Scientist: How does a small binder settle onto a surface that mixes oily side chains with acidic ones, covering the former without leaving the latter short of partners? That is the problem posed by this site on a DUF1415 domain-containing protein from Pseudomonadota.

The target is: MAVSTQDIPQATELVQQWLEQVVIGLNLCPFAHKPYREGLIRIRVSTVATEEAALALMVEELEGLDASQPETLETTILAFPNLWPDFLDYNDFLDLADACLVSVDRVDQYQVASFHPHYQFGGTQSDDAENLTNRAPFPLLHLLREASVADAIERHPDAEGIPERNIRRVGELNEEERRALFPWL

The starting minibinder, 67 residues with three helices, is: MSRLFRIYFKLRKPFKKLTRQRPVGSEEQERLLRELIRVLREEYGLDEDEVEEVIDLYYRMQYLNFF

This is the structural model for those sequences.
């Protein structure tokens, strides 16, 4: 079902709830708590239905990050409810997103983190619990400041151990918890 | 932070596609793996066990998204 402009507030609320309940609530990114609490995470839901328009929006949001300080805008989450119902199509698009960063000379300043309703890591089955770490209510392009990521890694006492803890945390969810946190599955 | 993790972190972006879901035996993934191994051995002087540990970090670290 296509998402229209009138649906954007509800779709934004779904992304906001996922960020609060899954990313922060399960502590999947310990670095997200401060930016979330301080209102430094921009969420933009877009109704565009072509990859060309999605790339144009990505560049527009990168320019917005350029024009802002991390203390007022740390990071941006772009959501595309009208694109990539198939995870493999989304996964193929990520090559274009990475090439876009290179083409606009911003690969040293930003990176893209990927999320999709049916995200599947290589070497897994679709129902493996570890895939939940990257499942979101819509396909996302999460635009991260490279300097912020480097600083977070440097300051954390055991960043290398977080992925294993994330896998354990999502693996501990029972069926009721999974349905509550990932209702689109 | 271990020496091998620092090397992984410095090289994480040029080789991030290594672990992306692709058909088994994908030519792109094999090319990326060969180049990563070459860089680790020739530019960082890592032995076989150290190379394997860095490669494992790509597969393990994909479960952490940053904000």
């Amino acid at each position: 079902m296509a998402v229209s402009t009138q649906d954007i507030p509800q779709a934004t609320e779904l992304v906001q709830q996922w960020l609060e309940q899954v990313v922060i609530g399960l502590n999947l990114c310990p670095f997200a708590h401060k930016p979330y609490r301080e209102g430094l995470i921009r969420i933009r839901v877009s109704t565009v239905a072509t990859e060309e328009a999605a790339l144009a929006l990505m560049v527009e949001e990168l320019e917005g990050l350029d024009a802002s300080q991390p203390e007022t805008l740390e990071t941006t989450i772009l959501a595309f409810p009208n694109l990539w119902p198939d995870f493999l199509d989304y996964n193929d698009f990520l090559d274009l997103a990475d090439a876009c960063l290179v083409s606009v000379d911003r690969v040293d300043q930003y990176q893209v983190a990927s999320f999709h309703p049916h995200y599947q890591f290589g070497g897994t089955q679709s129902d493996d619990a570890e895939n939940l770490t990257n499942r979101a209510p819509f396909p996302l392009l999460h635009l991260l400041r490279e300097a912020s990521v480097a600083d977070a890694i440097e300051r954390h006492p055991d960043a290398e151990g977080i992925p294993e803890r994330n896998i354990r945390r999502v693996g501990e969810l029972n069926e009721e918890e999974r349905r509550a946190l990932f209702p689109w599955l | 932070m271990s020496r091998l993790f620092r090397i992984y972190f410095k090289l994480r972006k040029p080789f991030k596609k290594l672990t992306r879901q692709r058909p088994v035996g994908s030519e792109e993934q094999e090319r990326l793996l060969r180049e990563l191994i070459r860089v680790l051995r020739e530019e960082y002087g890592l032995d076989e066990d150290e190379v394997e540990e860095v490669i494992d970090l790509y597969y393990r670290m994909q479960y952490l998204n940053f904000f």

Colleague: Every structure and binding outcome here is a computed prediction, and none is an experimental measurement. Each variant is made from the running best and compared with it.

Scientist: What happens with Gln21Phe+Asn65Gln, in the binder's first loop and its tail?

Colleague: It ranks higher and becomes the running best. Gln21 rests against the target's Leu88, while Phe21 also reaches Phe87, Gln120, Phe121 and Gly122, keeping the backbone hydrogen bond to Asn91. Either residue at 65 touches target Phe115. Burying a ring among hydrophobic neighbours plausibly helps, though neither change is tested alone.

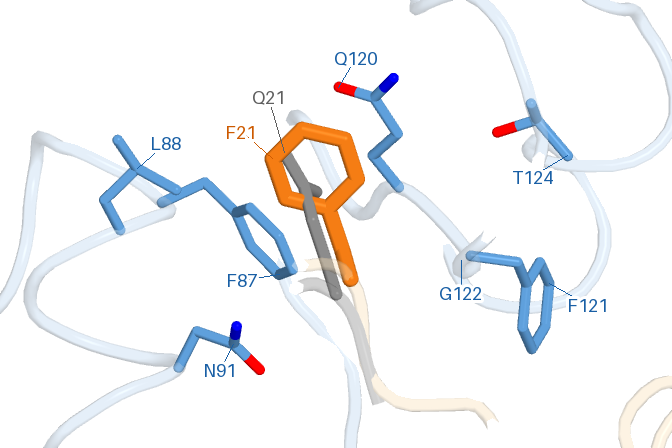
Gln21Phe beside target Phe87, Leu88 and Phe121, with the old side chain gray, the new one orange and target residues blue. Only one of the repeated predictions is pictured each time, with dashes for its possible hydrogen bonds; only those that persist from model to model count as bonds in the text.

Scientist: And Arg20Val+Met61Arg, in that loop and the third helix?

Colleague: That ranks far lower. Val20 touches the target's Phe87 and Asn91 but cannot keep arginine's salt bridges to Asp95 and Asp98. Arg61 leaves methionine's place against target Glu160 and Pro163 to pair with Glu130. The binder's first helix also loses packing, so the new bridge seems poor compensation.

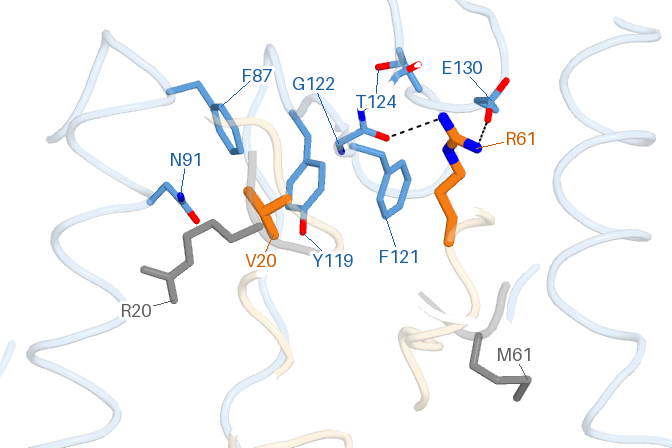
Arg20Val+Met61Arg with target Phe87, Asn91, Phe121 and Glu130.

Scientist: What about Phe5Asp+Phe9Leu in the first helix?

Colleague: It ranks much lower. The two rings cover the target's Val149, Ala150, Ile153 and Glu160. Leu9 keeps only Ile153, and Asp5 puts a negative charge beside Glu160. Repulsion and reduced coverage probably both cost something.

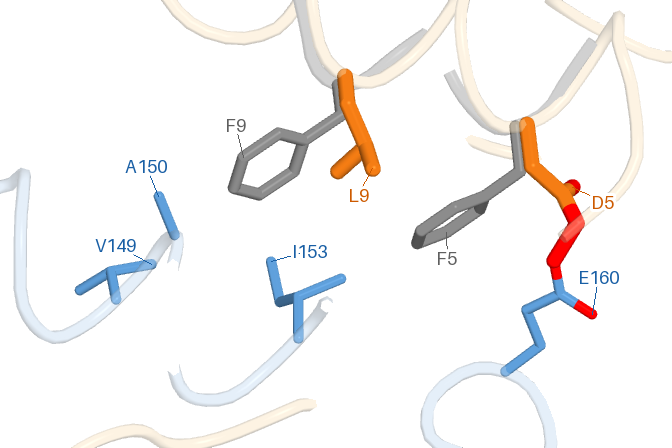
Phe5Asp+Phe9Leu with target Val149, Ala150, Ile153 and Glu160.

Scientist: How does Lys13Arg+Leu32Ile+Leu64Thr+Phe66Tyr fare?

Colleague: This variant ranks higher, and all four changes carry forward. In the first helix, Arg13 keeps lysine's salt bridge to target Glu146 and its hydrogen bonds to the backbone of Val107 and Tyr110, and adds packing against Gln111. Position 32, in the second helix, has no lasting target contact either way. In the tail, Thr64 keeps target Ile162 but releases Pro163, and Tyr66 keeps target Phe31, Val149 and Ile153 but releases Leu144. Arginine's broader head may help, but the credit cannot be divided.

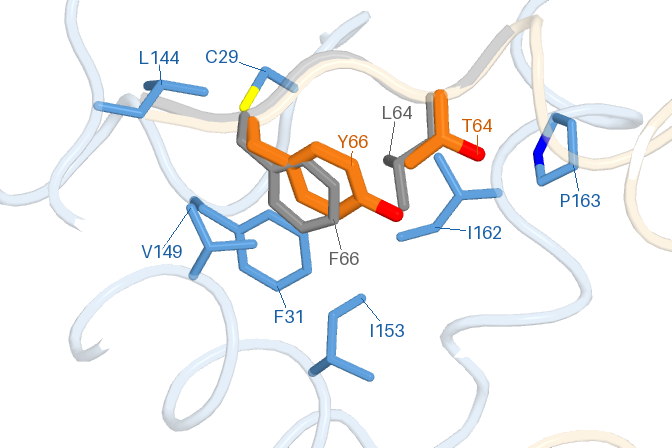
Leu64Thr+Phe66Tyr with target Phe31, Val149, Ile153 and Ile162.

Scientist: What does Arg20Met+Phe21Arg+Gln65Glu+Tyr66Phe do?

Colleague: It falls far lower in the ranking. Met20 loses the salt bridge to target Asp95, and Arg21 only grazes the patch that phenylalanine covers. Glu65 trades the target's Cys29, Phe115 and Thr133 for Ala113 and Ser114, while Phe66 keeps tyrosine's partners. The loosened loop is a likely contributor.

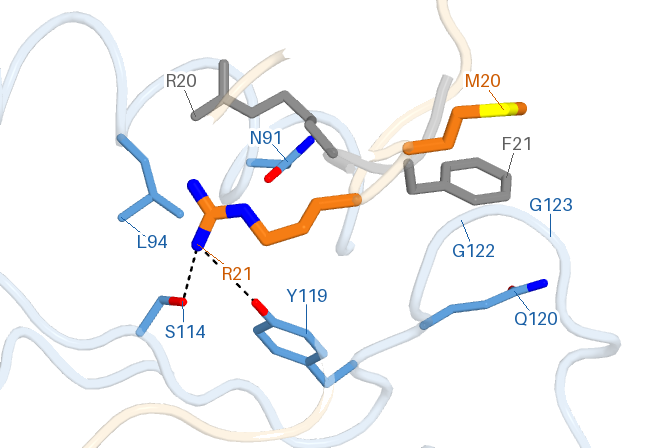
Arg20Met+Phe21Arg with target Asn91, Leu94, Gln120 and Gly122.

Scientist: And Lys16Arg+Thr64Ala+Gln65Asn+Tyr66Phe?

Colleague: This one ranks lower. Loop position 16 still pairs with target Asp98, but the tail loosens. Ala64 shifts from target Ile162 to Pro163, the shorter Asn65 loses glutamine's packing and its hydrogen bond to the target's Thr133 backbone, and Phe66 makes only glancing contacts. Since Phe66 packs well in other designs, its neighbours may be responsible.

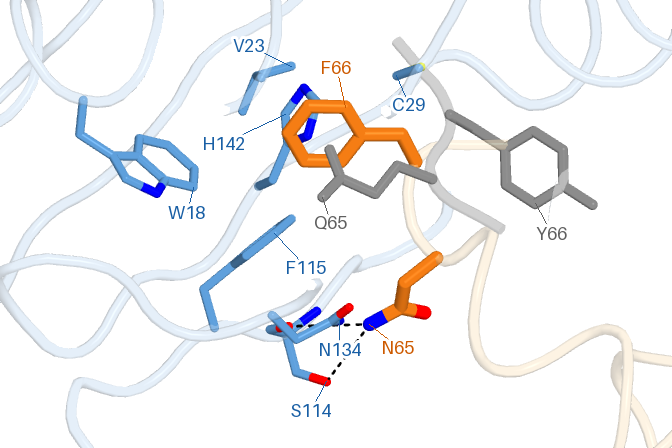
Gln65Asn+Tyr66Phe with target Cys29, Phe115, Asn134 and His142.

Scientist: Where does Phe5Ile+Arg12Glu+Phe21Ser+Arg60Gln land?

Colleague: Far lower, with no reliable placement of the binder, so the new contacts are unknown. In the running best, Arg12 and Arg60 pair with the target's Glu146 and Glu160, and both phenylalanines lie against the target. Removing two rings and two positive charges while adding an acid plausibly suits this surface poorly.

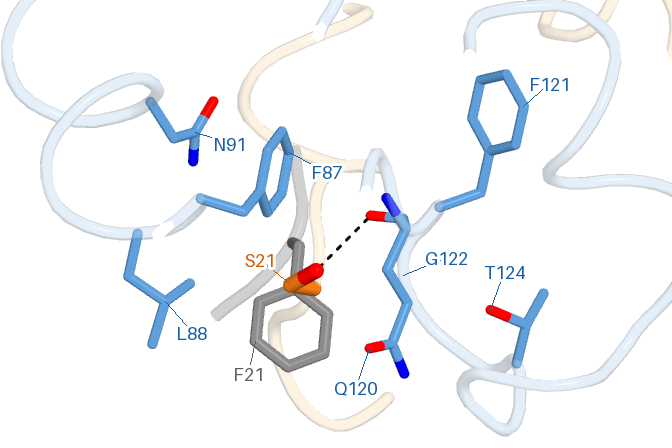
Phe21Ser with target Phe87, Leu88 and Phe121.

Scientist: What about Phe5Arg+Gln62Tyr, in the first and third helices?

Colleague: It too ranks far lower, and the modelled complex is too uncertain to read. Beforehand, Phe5 lies against target Ile153 and Glu160, and Gln62 against target Phe121. The contacts cannot tell us which change matters.

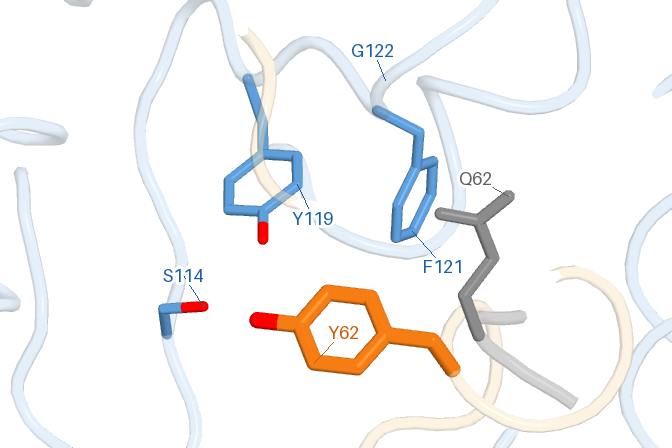
Gln62Tyr with target Tyr119, Phe121 and Gly122.

Scientist: How about Lys17Gly+Phe67Leu?

Colleague: The pair ranks lower. Gly17 gives up the loop lysine's salt bridge to target Asp95. The binder's terminal Phe67 sits in a largely hydrophobic pocket formed by the target's Leu19, Val23, Cys29, Ala32, Ile41, Ile77 and His142, whereas Leu67 lies outside it, on Ile153. That suggests the pocket needs a particular size and shape as well as oiliness.

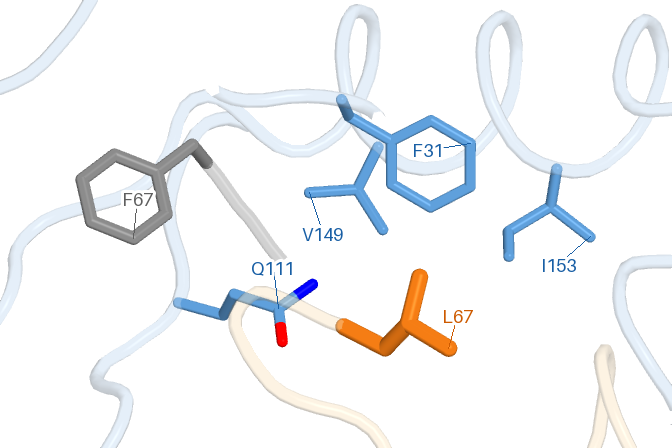
Phe67Leu, with the old binder laid onto the new pose, near target Phe31, Val149 and Ile153.

Scientist: What comes of Phe5Leu+Phe15Tyr?

Colleague: It ranks higher and takes over as the running best. Leu5 keeps contact with target Glu160 but lets go of Ile153, and loop position 15 has no persistent target contact before or after. Nearby, binder Phe9 moves from target Ala150 to Ala159, and Arg12 swaps its bridge to target Glu146 for a hydrogen bond to Gln111. Binder Pro23 also meets target Leu88. The helix may settle better, but these exchanges don't clearly explain the gain.

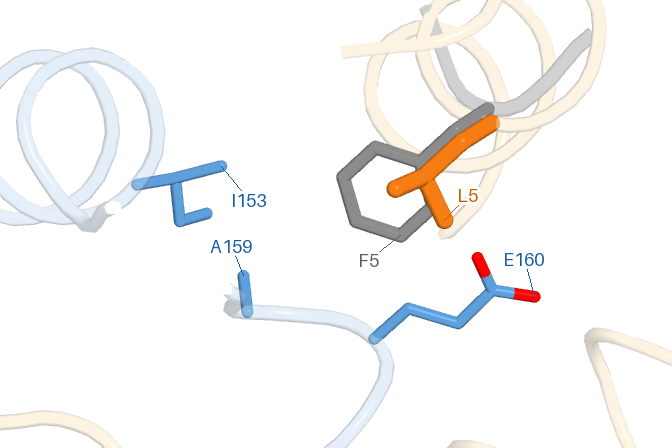
Phe5Leu with target Ile153, Ala159 and Glu160.

Scientist: And Gln62Met+Tyr66Leu?

Colleague: That ranks much lower. Met62 still touches target Phe121 but lacks the hydrogen bond that glutamine now makes to the Gly122 backbone. Leu66 keeps target Phe31 and picks up Cys29, but no longer reaches Val149 and Ile153 as the ring does. Either loss could matter.

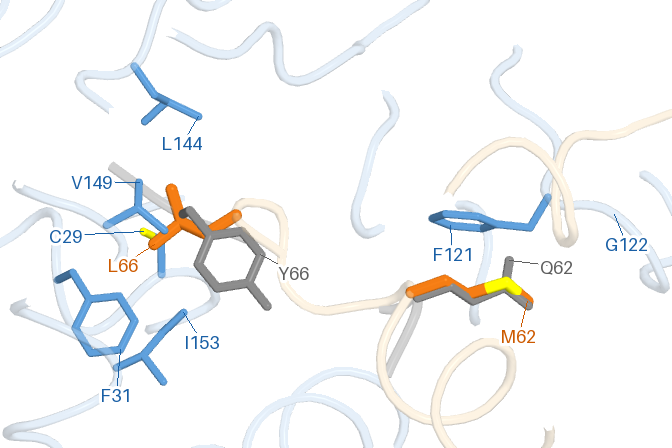
Gln62Met+Tyr66Leu with target Phe31, Phe121, Gly122 and Val149.

Scientist: What happens with Arg6His+Gln62Phe?

Colleague: The ranking is far lower, and no dependable bound arrangement emerges. Arg6, in the first helix, pairs with target Glu154, and a shorter, mostly neutral histidine is unlikely to do the same. A phenylalanine side chain cannot supply Gln62's hydrogen bond either. Both explanations are inferences from the old contacts.

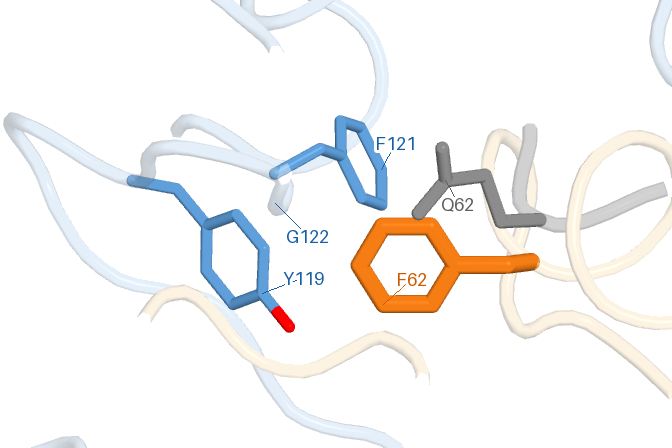
Gln62Phe with target Tyr119, Phe121 and Gly122.

Scientist: And Arg60Tyr+Gln62Leu, both in the third helix?

Colleague: Again it ranks far lower. Tyr60 rests on target Pro163 instead of pairing with Glu160, and binder Leu57 and Met61 lose that glutamate too. Leu62 keeps target Phe121 without the Gly122 bond. These replacements of Gln62 all accompany large drops, which suggests its amide is useful, although each comes with another change.

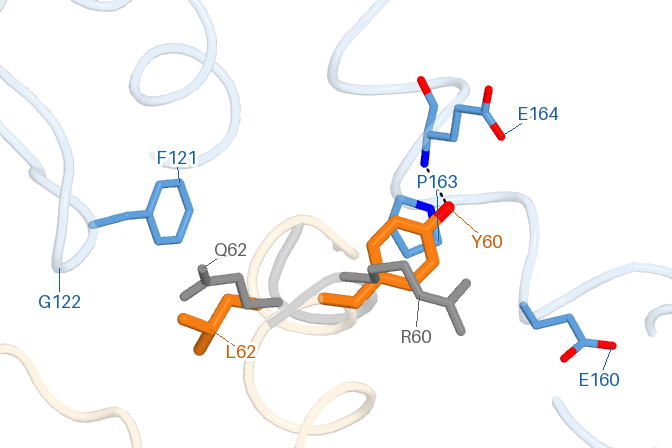
Arg60Tyr+Gln62Leu with target Phe121, Gly122, Glu160 and Pro163.

Scientist: How does Thr19Gln+Tyr63Val do?

Colleague: It ranks far lower, and the local contacts don't explain why. Loop position 19 keeps its backbone hydrogen bond to target Gly122. In the tail, Val63 retains tyrosine's target partners Phe121, Glu130, Pro163, Asn166 and Ile167, and adds Thr133. Valine may fill that space less fully, and elsewhere binder Lys16 loses its bridge to target Asp98.

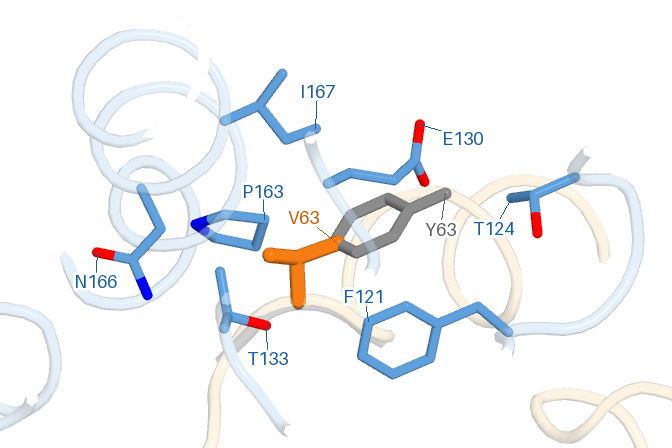
Tyr63Val with target Phe121, Glu130, Pro163 and Ile167.

Scientist: What about Arg6Asn+Phe9Trp+Gln65Ala+Phe67Tyr?

Colleague: That combination ranks much lower. Asn6 and Ala65 lose their hold on the target, and Trp9 keeps target Ile153 but not Ala159. Tyr67 leaves the terminal pocket for target Phe31 and Val149, perhaps because a hydroxyl is costly to bury there, though four changes share the blame.

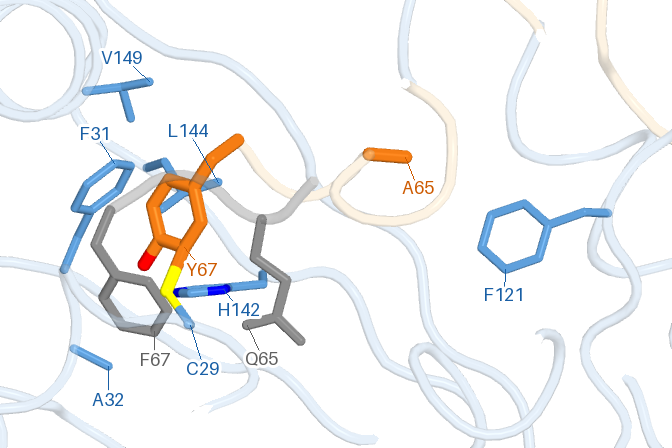
Gln65Ala+Phe67Tyr, with the old binder laid onto the new pose, near target Cys29, Phe31, His142 and Val149.

Scientist: And Arg12Lys+Arg13Gly+Thr64Ser+Phe67Glu?

Colleague: It ranks far lower. Lys12 trades target Gln111 for a bridge to Glu146, but Gly13 loses arginine's whole network. Ser64 slips from target Ile162 to Pro163, and Glu67 abandons the pocket, making only a backbone hydrogen bond to target Gln111. A carboxylate would be expected to avoid such an oily cavity.

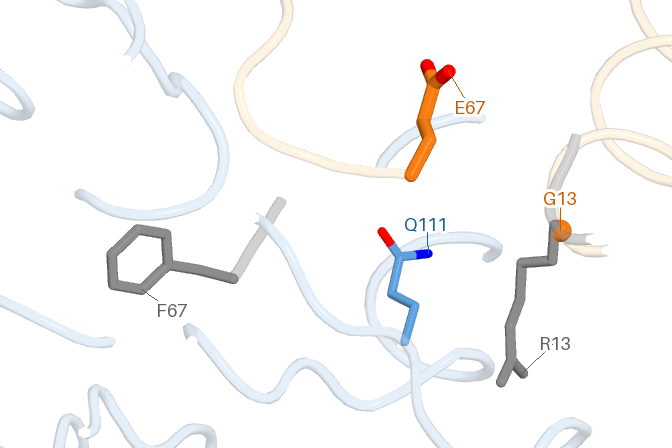
Arg13Gly+Phe67Glu, with the old binder laid onto the new pose, near target Gln111.

Scientist: What does Arg13Trp+Arg60Leu do?

Colleague: This variant ranks lower. Trp13 lies against target Gln111 and Leu144 and hydrogen bonds to Glu146, but loses the salt bridge and both bonds to the target's backbone. Leu60 exchanges the bridge to target Glu160 for contact with Pro163. The new packing apparently fails to repay the lost polar interactions.

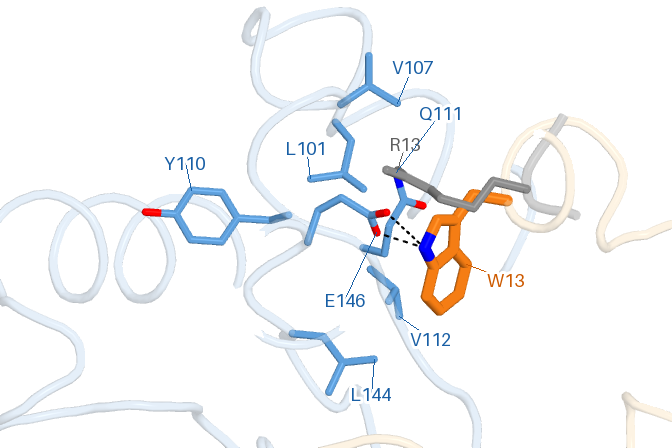
Arg13Trp with target Val107, Tyr110, Gln111, Leu144 and Glu146.

Scientist: Which design is best overall?

Colleague: The one carrying Phe5Leu+Lys13Arg+Phe15Tyr+Gln21Phe+Leu32Ile+Leu64Thr+Asn65Gln+Phe66Tyr. It ranks far higher than the start, and its interface is predicted with confidence.

Its sequence is: MSRLLRIYFKLRRPYKKLTRFRPVGSEEQERILRELIRVLREEYGLDEDEVEEVIDLYYRMQYTQYF

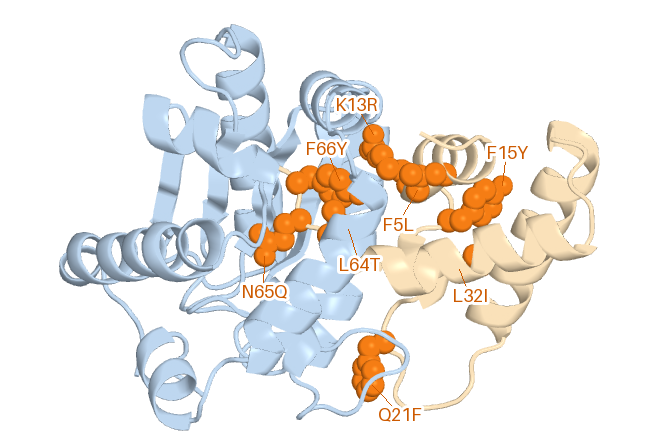
The whole final complex, with the target pale blue, the binder pale orange and side chains that differ from the start as orange spheres.

Scientist: So what does this target want from a binder?

Colleague: With the caution that no change is tested alone, the predictions favor aromatic anchors: Phe67 in the hydrophobic pocket, Phe21 against target Phe87, Leu88 and Phe121, and rings at binder positions 9, 63 and 66. Position 5 accepts leucine as well as phenylalanine.

Around those anchors they favor positive charges facing the target's acids, with Arg6 at Glu154, Arg13 at Glu146, Lys16 at Asp98, Lys17 and Arg20 at Asp95, and Arg60 at Glu160. Glutamines at binder positions 62 and 65 add hydrogen bonds to the target's backbone. The predictions argue against replacing Phe67, shrinking the anchors, putting a charge at 5 or 21, making 62 hydrophobic, or trading those salt bridges for nonpolar contact.